The target was the S1-like domain of protein C146.08c from Schizosaccharomyces pombe. Its binding site combined a largely hydrophobic patch of β-strands with surrounding loops, including a proline-rich stretch near the N-terminus.

Target sequence: SFDPPARLEKDQVVAKVVQLKGSALFMVVENNGQELLVEMPPKYRNKIWVRRNGFVIVDKSEFLEKDNKIDGTILYV

The starting design was a helical minibinder of 73 residues: SRPEEEDRELSRIFASIPTGEELLTAFRILVMVDGGIARKLNPREVQARVEEIVVAAGLPPAVAPVMRLKLGL

The predicted pose of the binder on its target:
């Protein structure tokens, strides 16, 4: 089942997909205008389709390091 | 085009919802609507459920007509 979570955990956000970058990477934007580069986890690749202007839930918690170019991972589409 | 109009209206509505929890509720409505379309559920029954959730959650009223548009009603 792909039911979305009943609540957002800390560092989880809803965002709109604005660009498909290839290599399972996507540019998304939060309502406050913050752009995030996010990755589709390998376990969901070829199983879940992300489209431009669709909405996703993103987890930013693992990507808080300063040198990391990836801002988060897609949790739900 | 119709799909571009839907995307524009969805973006506008989602941008107007200020809190993460209200925005999550709107996201869950969208998932329910898309799922109902894919499962070929009765669109009027899906829309009735949307309207109940919009009222109960205090979401902007404009959420309901955008979902109505997606459902073809």
């Amino acid at each position: 089942s792909f039911d979305p979570p009943a609540r957002l955990e800390k560092d989880q956000v809803v965002a709109k997909v604005v660009q498909l970058k290839g290599s399972a990477l996507f540019m998304v934007v939060e309502n406050n205008g913050q752009e995030l580069l996010v990755e589709m986890p390998p376990k969901y690749r070829n199983k879940i389709w992300v489209r431009r202007n669709g909405f996703v839930i993103v987890d930013k918690s693992e990507f808080l390091e300063k040198d990391n170019k990836i801002d988060g991972t897609i949790l739900y589409v | 085009s119709r799909p571009e109009e839907e995307d524009r209206e969805l973006s506008r509505i989602f941008a107007s919802i200020p809190t993460g929890e209200e925005l999550l509720t709107a996201f869950r409505i969208l998932v329910m609507v898309d799922g109902g379309i894919a499962r070929k559920l009765n669109p009027r029954e899906v829309q009735a459920r949307v309207e109940e959730i919009v009222v109960a959650a205090g979401l902007p009223p404009a959420v309901a007509p955008v979902m109505r548009l997606k459902l073809g009603l």

All structures and binding outcomes described here came from computational prediction, and none was measured in an experiment.

## Candidate 1: A15S and F27I

With A15S and F27I, predicted affinity was far lower than for the starting design, the first running best. In the binder, A15 on helix 1 had only grazed target N31, whereas F27 on helix 2 had nestled among target P4, V14, F55, V56 and I57. The mutant had no reliable modelled pose. Isoleucine may have underfilled that hydrophobic patch, although the two mutations were not separated.

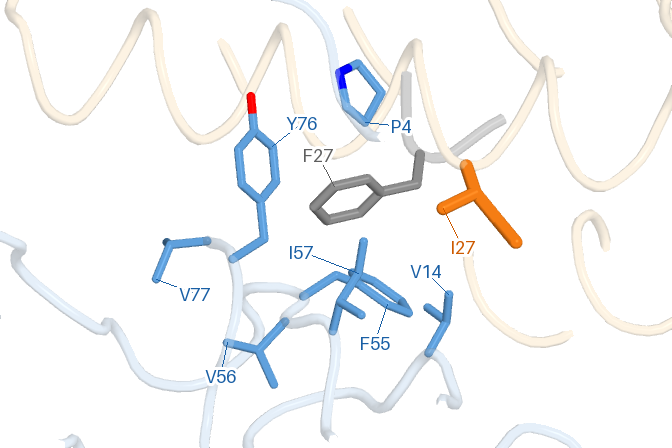
F27I, with the old side chain in gray, the new one in orange, and target residues including P4, V14, F55 and I57 in blue. In every panel, a dashed line is a polar contact in that particular model; the text counts only contacts that most of the models share.

## Candidate 2: V31L

V31L underperformed badly in silico. The binder's valine, on helix 2, had rested against target P4, and with leucine no convincing complex emerged. That contact alone did not explain why so conservative a change cost so much.

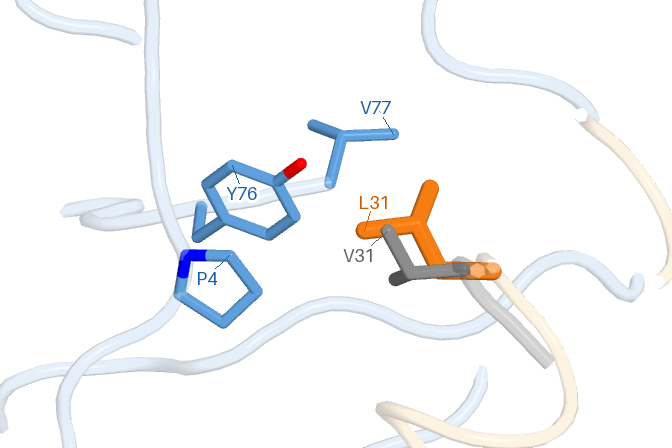
V31L beside target P4, Y76 and V77.

## Candidate 3: L23A

L23A came out about level in the prediction and was not kept. Alanine on helix 2 still touched target V14, as leucine had. Binder F14 gained packing against target V14, A15 and K16 but lost its backbone hydrogen bond to target N31, while binder F27 and R28 shed some packing. These shifts may have cancelled out.

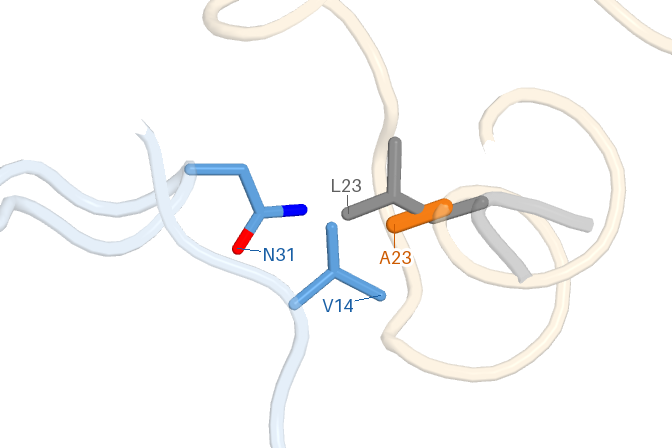
L23A near target V14 and N31.

## Candidate 4: D7E and L24V

The pair D7E and L24V fell far behind in the prediction. Binder D7, on helix 1, had formed a salt bridge with target R51 and touched N53, while binder L24, on helix 2, had lain against target R7 and L8. The mutant could not be placed with confidence. Glutamate kept the charge but lengthened the side chain, and valine shortened the hydrophobic reach, so either might have spoiled the fit.

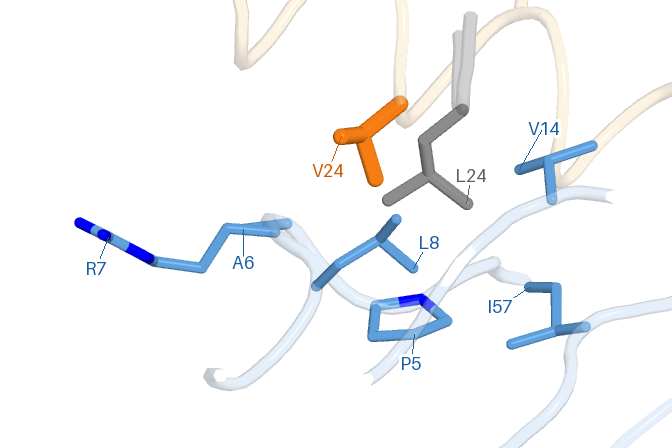
L24V with target residues including R7, L8 and V14.

## Candidate 5: A15T and F27W

Combining A15T with F27W lowered predicted affinity sharply and left no dependable pose. Tryptophan preserved the aromatic character of binder F27, but its larger rings may not have suited the space around target V14, F55 and I57. Threonine, a poorer helix former than alanine, could also have contributed.

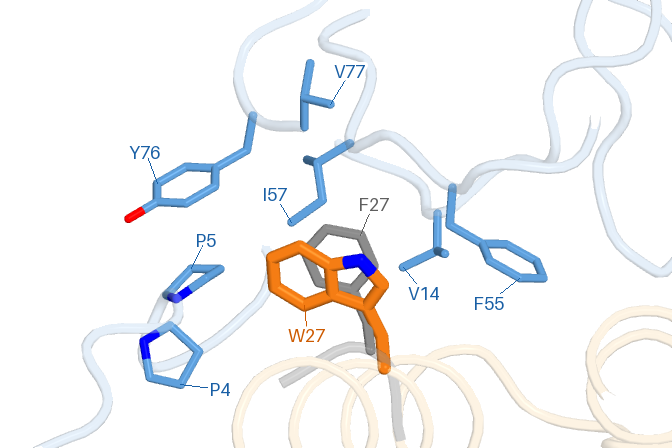
F27W among target residues including P4, V14, F55 and I57.

## Candidate 6: I17T and L23V

I17T together with L23V greatly underperformed in silico. Binder I17, in the loop after helix 1, had made a backbone hydrogen bond to target N31, and binder L23 had contacted target V14. No trustworthy arrangement replaced these contacts. Since alanine had been tolerated at position 23, lost bulk there was an unlikely cause; valine's branching within a helix or threonine's polarity seemed more plausible.

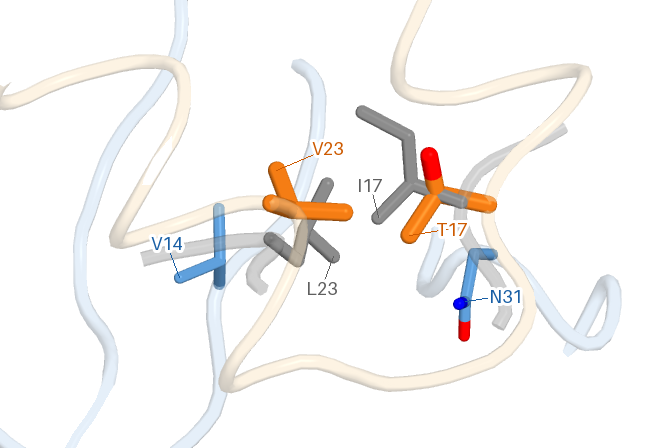
L23V and I17T alongside target V14 and N31.

## Candidate 7: I17L and G20K

I17L and G20K came out far ahead in the prediction, replacing the starting design as the running best. Binder L17 retained the backbone hydrogen bond to target N31. On helix 2, glycine had scarcely reached target L8, but the new K20 packed against it and hydrogen-bonded to the backbone of target E9, K10 and Q12. Binder F14 and L23 also gained contacts with target V14 and N31, respectively.

Lysine plausibly suited this loop because its hydrocarbon stem could lie on leucine while its amino group reached backbone oxygens. Its contribution was not isolated from that of I17L, however.

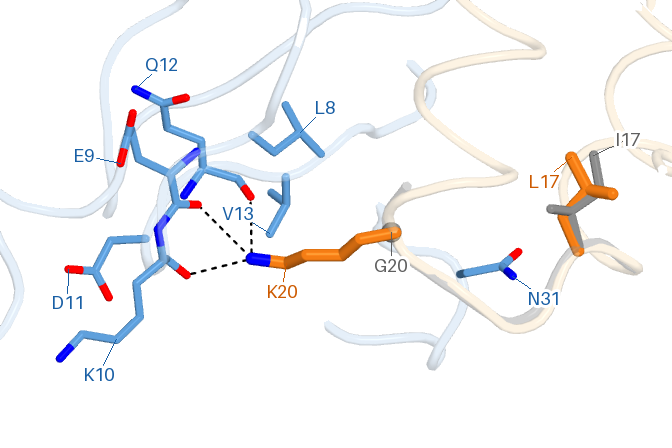
G20K and I17L with target residues including L8, E9, K10, Q12 and N31.

## Candidate 8: A15G and L23P

Adding A15G and L23P gave much lower predicted affinity than the new running best. Binder position 15 lost a backbone hydrogen bond to target N31, and position 23 moved from target V14 and N31 to L8. The pose shifted, creating some helix 1 contacts but breaking binder D7's salt bridge, L17's hydrogen bond and K20's packing. Both glycine and proline tend to destabilize helices, which may explain the rearrangement.

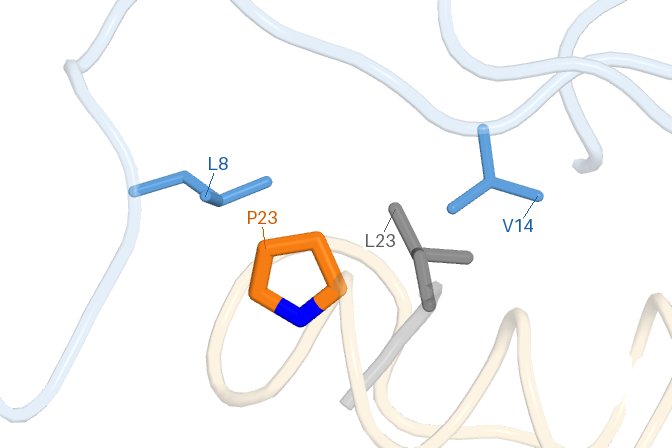
L23P near target L8 and V14, with the old binder superimposed on the new pose.

## Candidate 9: F14W and L69K

F14W paired with L69K underperformed in silico. On helix 1, tryptophan preserved the contacts with target F55 and N31, but both it and binder F27 lost touch with target V14. Binder position 69, on helix 4, had no consistent target contact before or after. Poorer packing around V14 was a possible cause, though an indirect effect of the lysine could not be excluded.

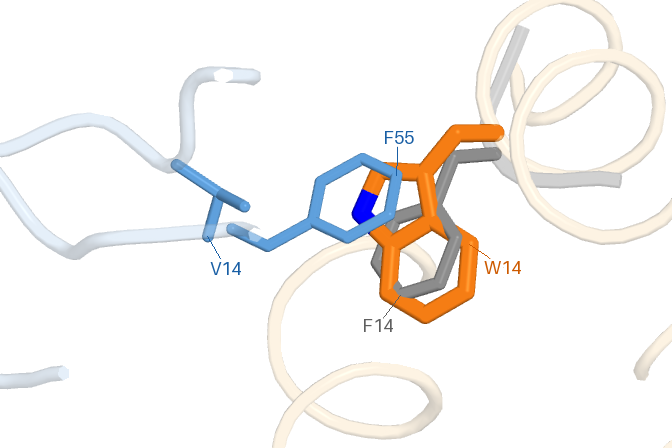
F14W next to target V14 and F55.

## Candidate 10: L23A and L30I

With L23A and L30I, predicted affinity was higher, and both helix 2 mutations were carried forward. Alanine only brushed target V14 and N31, where leucine had packed, and isoleucine maintained the contact with target F55. Binder F14 traded its hydrogen bond to target N31 for packing against target A15 and K16, and binder S11 also settled against K16. L23A alone had been neutral in the starting design, so the gain may have depended on L30I or the changed background.

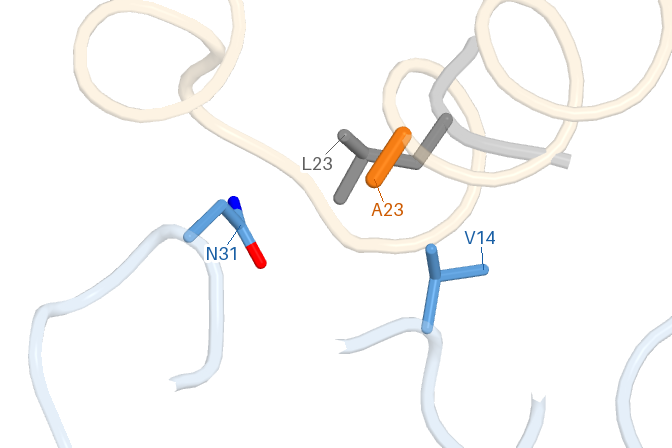
L23A shown with target V14 and N31.

## Candidate 11: A15F

A15F outperformed the running best in silico and took its place. Where the binder's alanine had hardly met target N31, phenylalanine spread across target K16, V29 and N31. Binder R28 also picked up a contact with target A6. This single mutation probably helped by covering valine and the nonpolar stem of lysine, surface beyond a methyl group's reach.

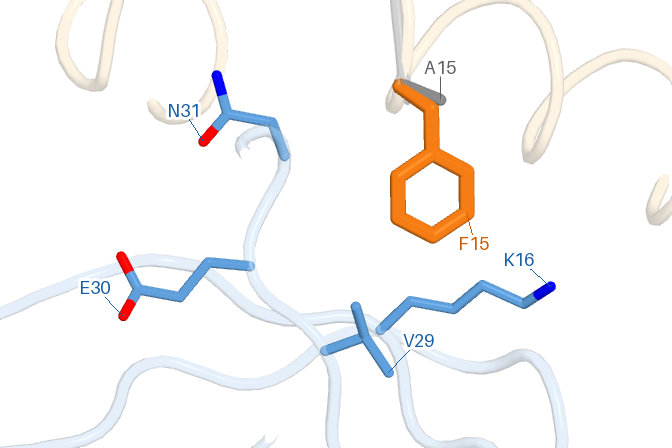
A15F with target K16, V29, E30 and N31.

## Candidate 12: S11E and P18K

S11E and P18K left predicted affinity about unchanged and were not adopted. On helix 1, glutamate replaced serine's hydrogen bond to target K16 with a salt bridge, while binder loop position 18 still only skimmed target N31. Binder A23 and F27 lost contacts with target N31 and Y76, respectively. Those losses, or the cost of removing water from the charges, may have offset the salt bridge.

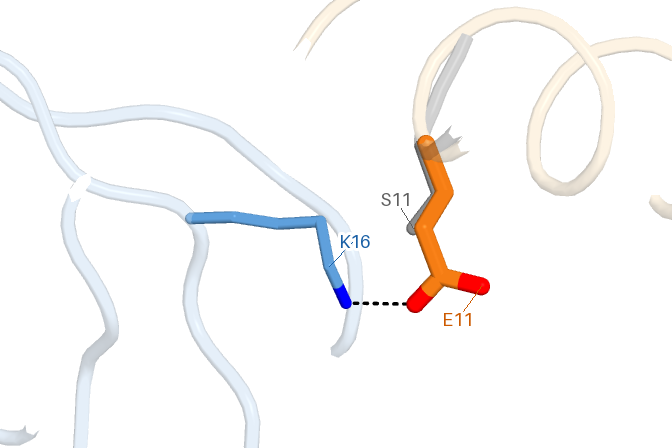
S11E beside target K16.

## Candidate 13: F27V and R28F

F27V with R28F finished far behind in the prediction, without a credible pose. Binder F27 had occupied the hydrophobic patch, reaching target Y76 and V77, and binder R28 had hydrogen-bonded to the backbone of target P4 and P5. Valine offered less surface, and a phenylalanine side chain could not donate those bonds, so either change could have been responsible.

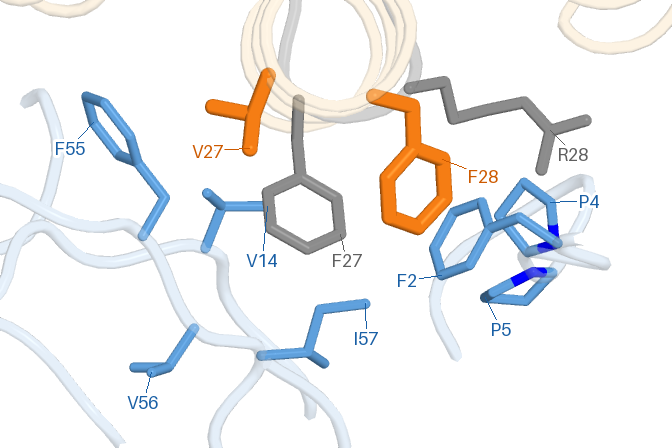
F27V and R28F amid target residues including P4, P5, F55 and I57.

## Candidate 14: V31W

V31W roughly tied with the running best in silico and was set aside. Tryptophan extended the binder's contact from target P4 to F2 and D3, possibly gaining little because chain ends are often mobile. Its tolerance, albeit in a different background, argued against bulk alone as the explanation for V31L.

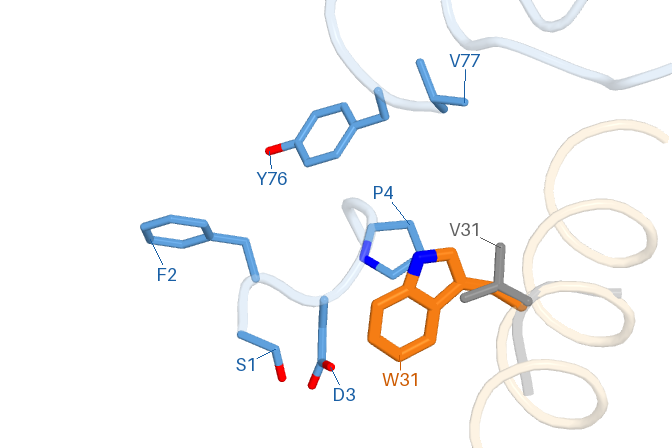
V31W near target residues including F2, D3 and P4.

## Candidate 15: D7Q and F14E

Predicted affinity dropped steeply with D7Q and F14E, and the binder's placement became uncertain. Glutamine removed the charge that had paired with target R51. Glutamate introduced a charge where binder F14 had covered target V14, A15, K16, E30, N31 and F55. Both changes looked unfavorable, but their effects could not be told apart.

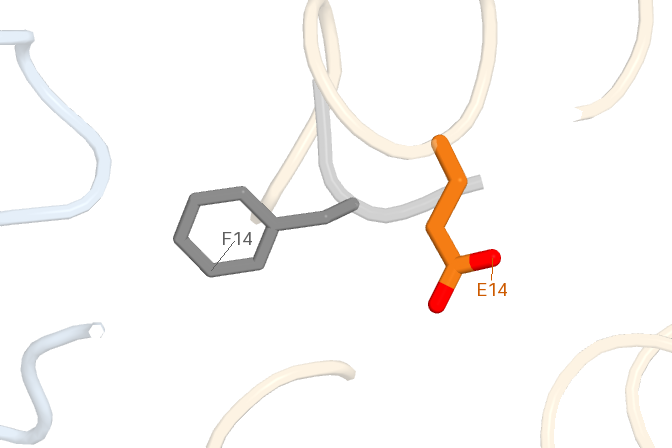
F14E, with the old binder overlaid on the new pose and no target residue near enough to draw.

## The overall best

Candidate 11, carrying A15F, I17L, G20K, L23A and L30I, ranked highest. Its interface was confidently modelled, and its predicted affinity was far higher than the starting design's.

Final sequence: SRPEEEDRELSRIFFSLPTKEEALTAFRIIVMVDGGIARKLNPREVQARVEEIVVAAGLPPAVAPVMRLKLGL

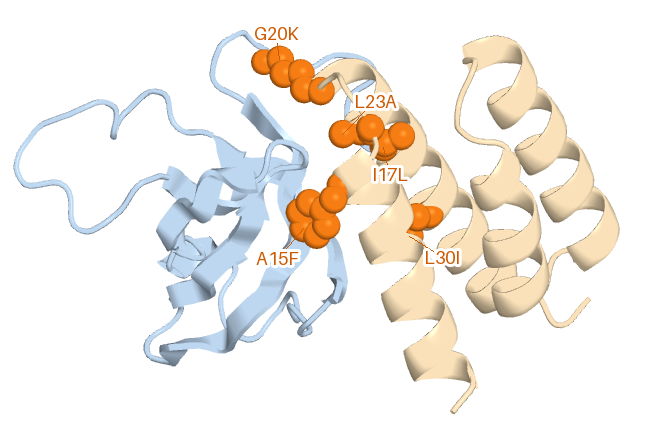
The final complex, with the target in pale blue, the binder in pale orange and side chains that differ from the start as orange spheres.

The predictions favored a hydrophobic center built on three binder phenylalanines: F27 among target P4, V14, F55 and I57, F14 across the strands, and F15 over target K16, V29 and N31. Aliphatic binder residues L24, I30 and V31 flanked them, and alanine sufficed at position 23.

Around that center, the favored binder had polar anchors: K20 and R28 donating hydrogen bonds to target loop backbones, D7 paired with target R51, S11 meeting target K16, and the loop at L17 bonded to target N31.

The predictions disfavored leucine at binder position 31 and, on the evidence of paired mutations, replacing F14 or F27, altering D7, or putting glycine and proline within the contacting helices. An extra salt bridge or broader contact did not necessarily raise predicted affinity.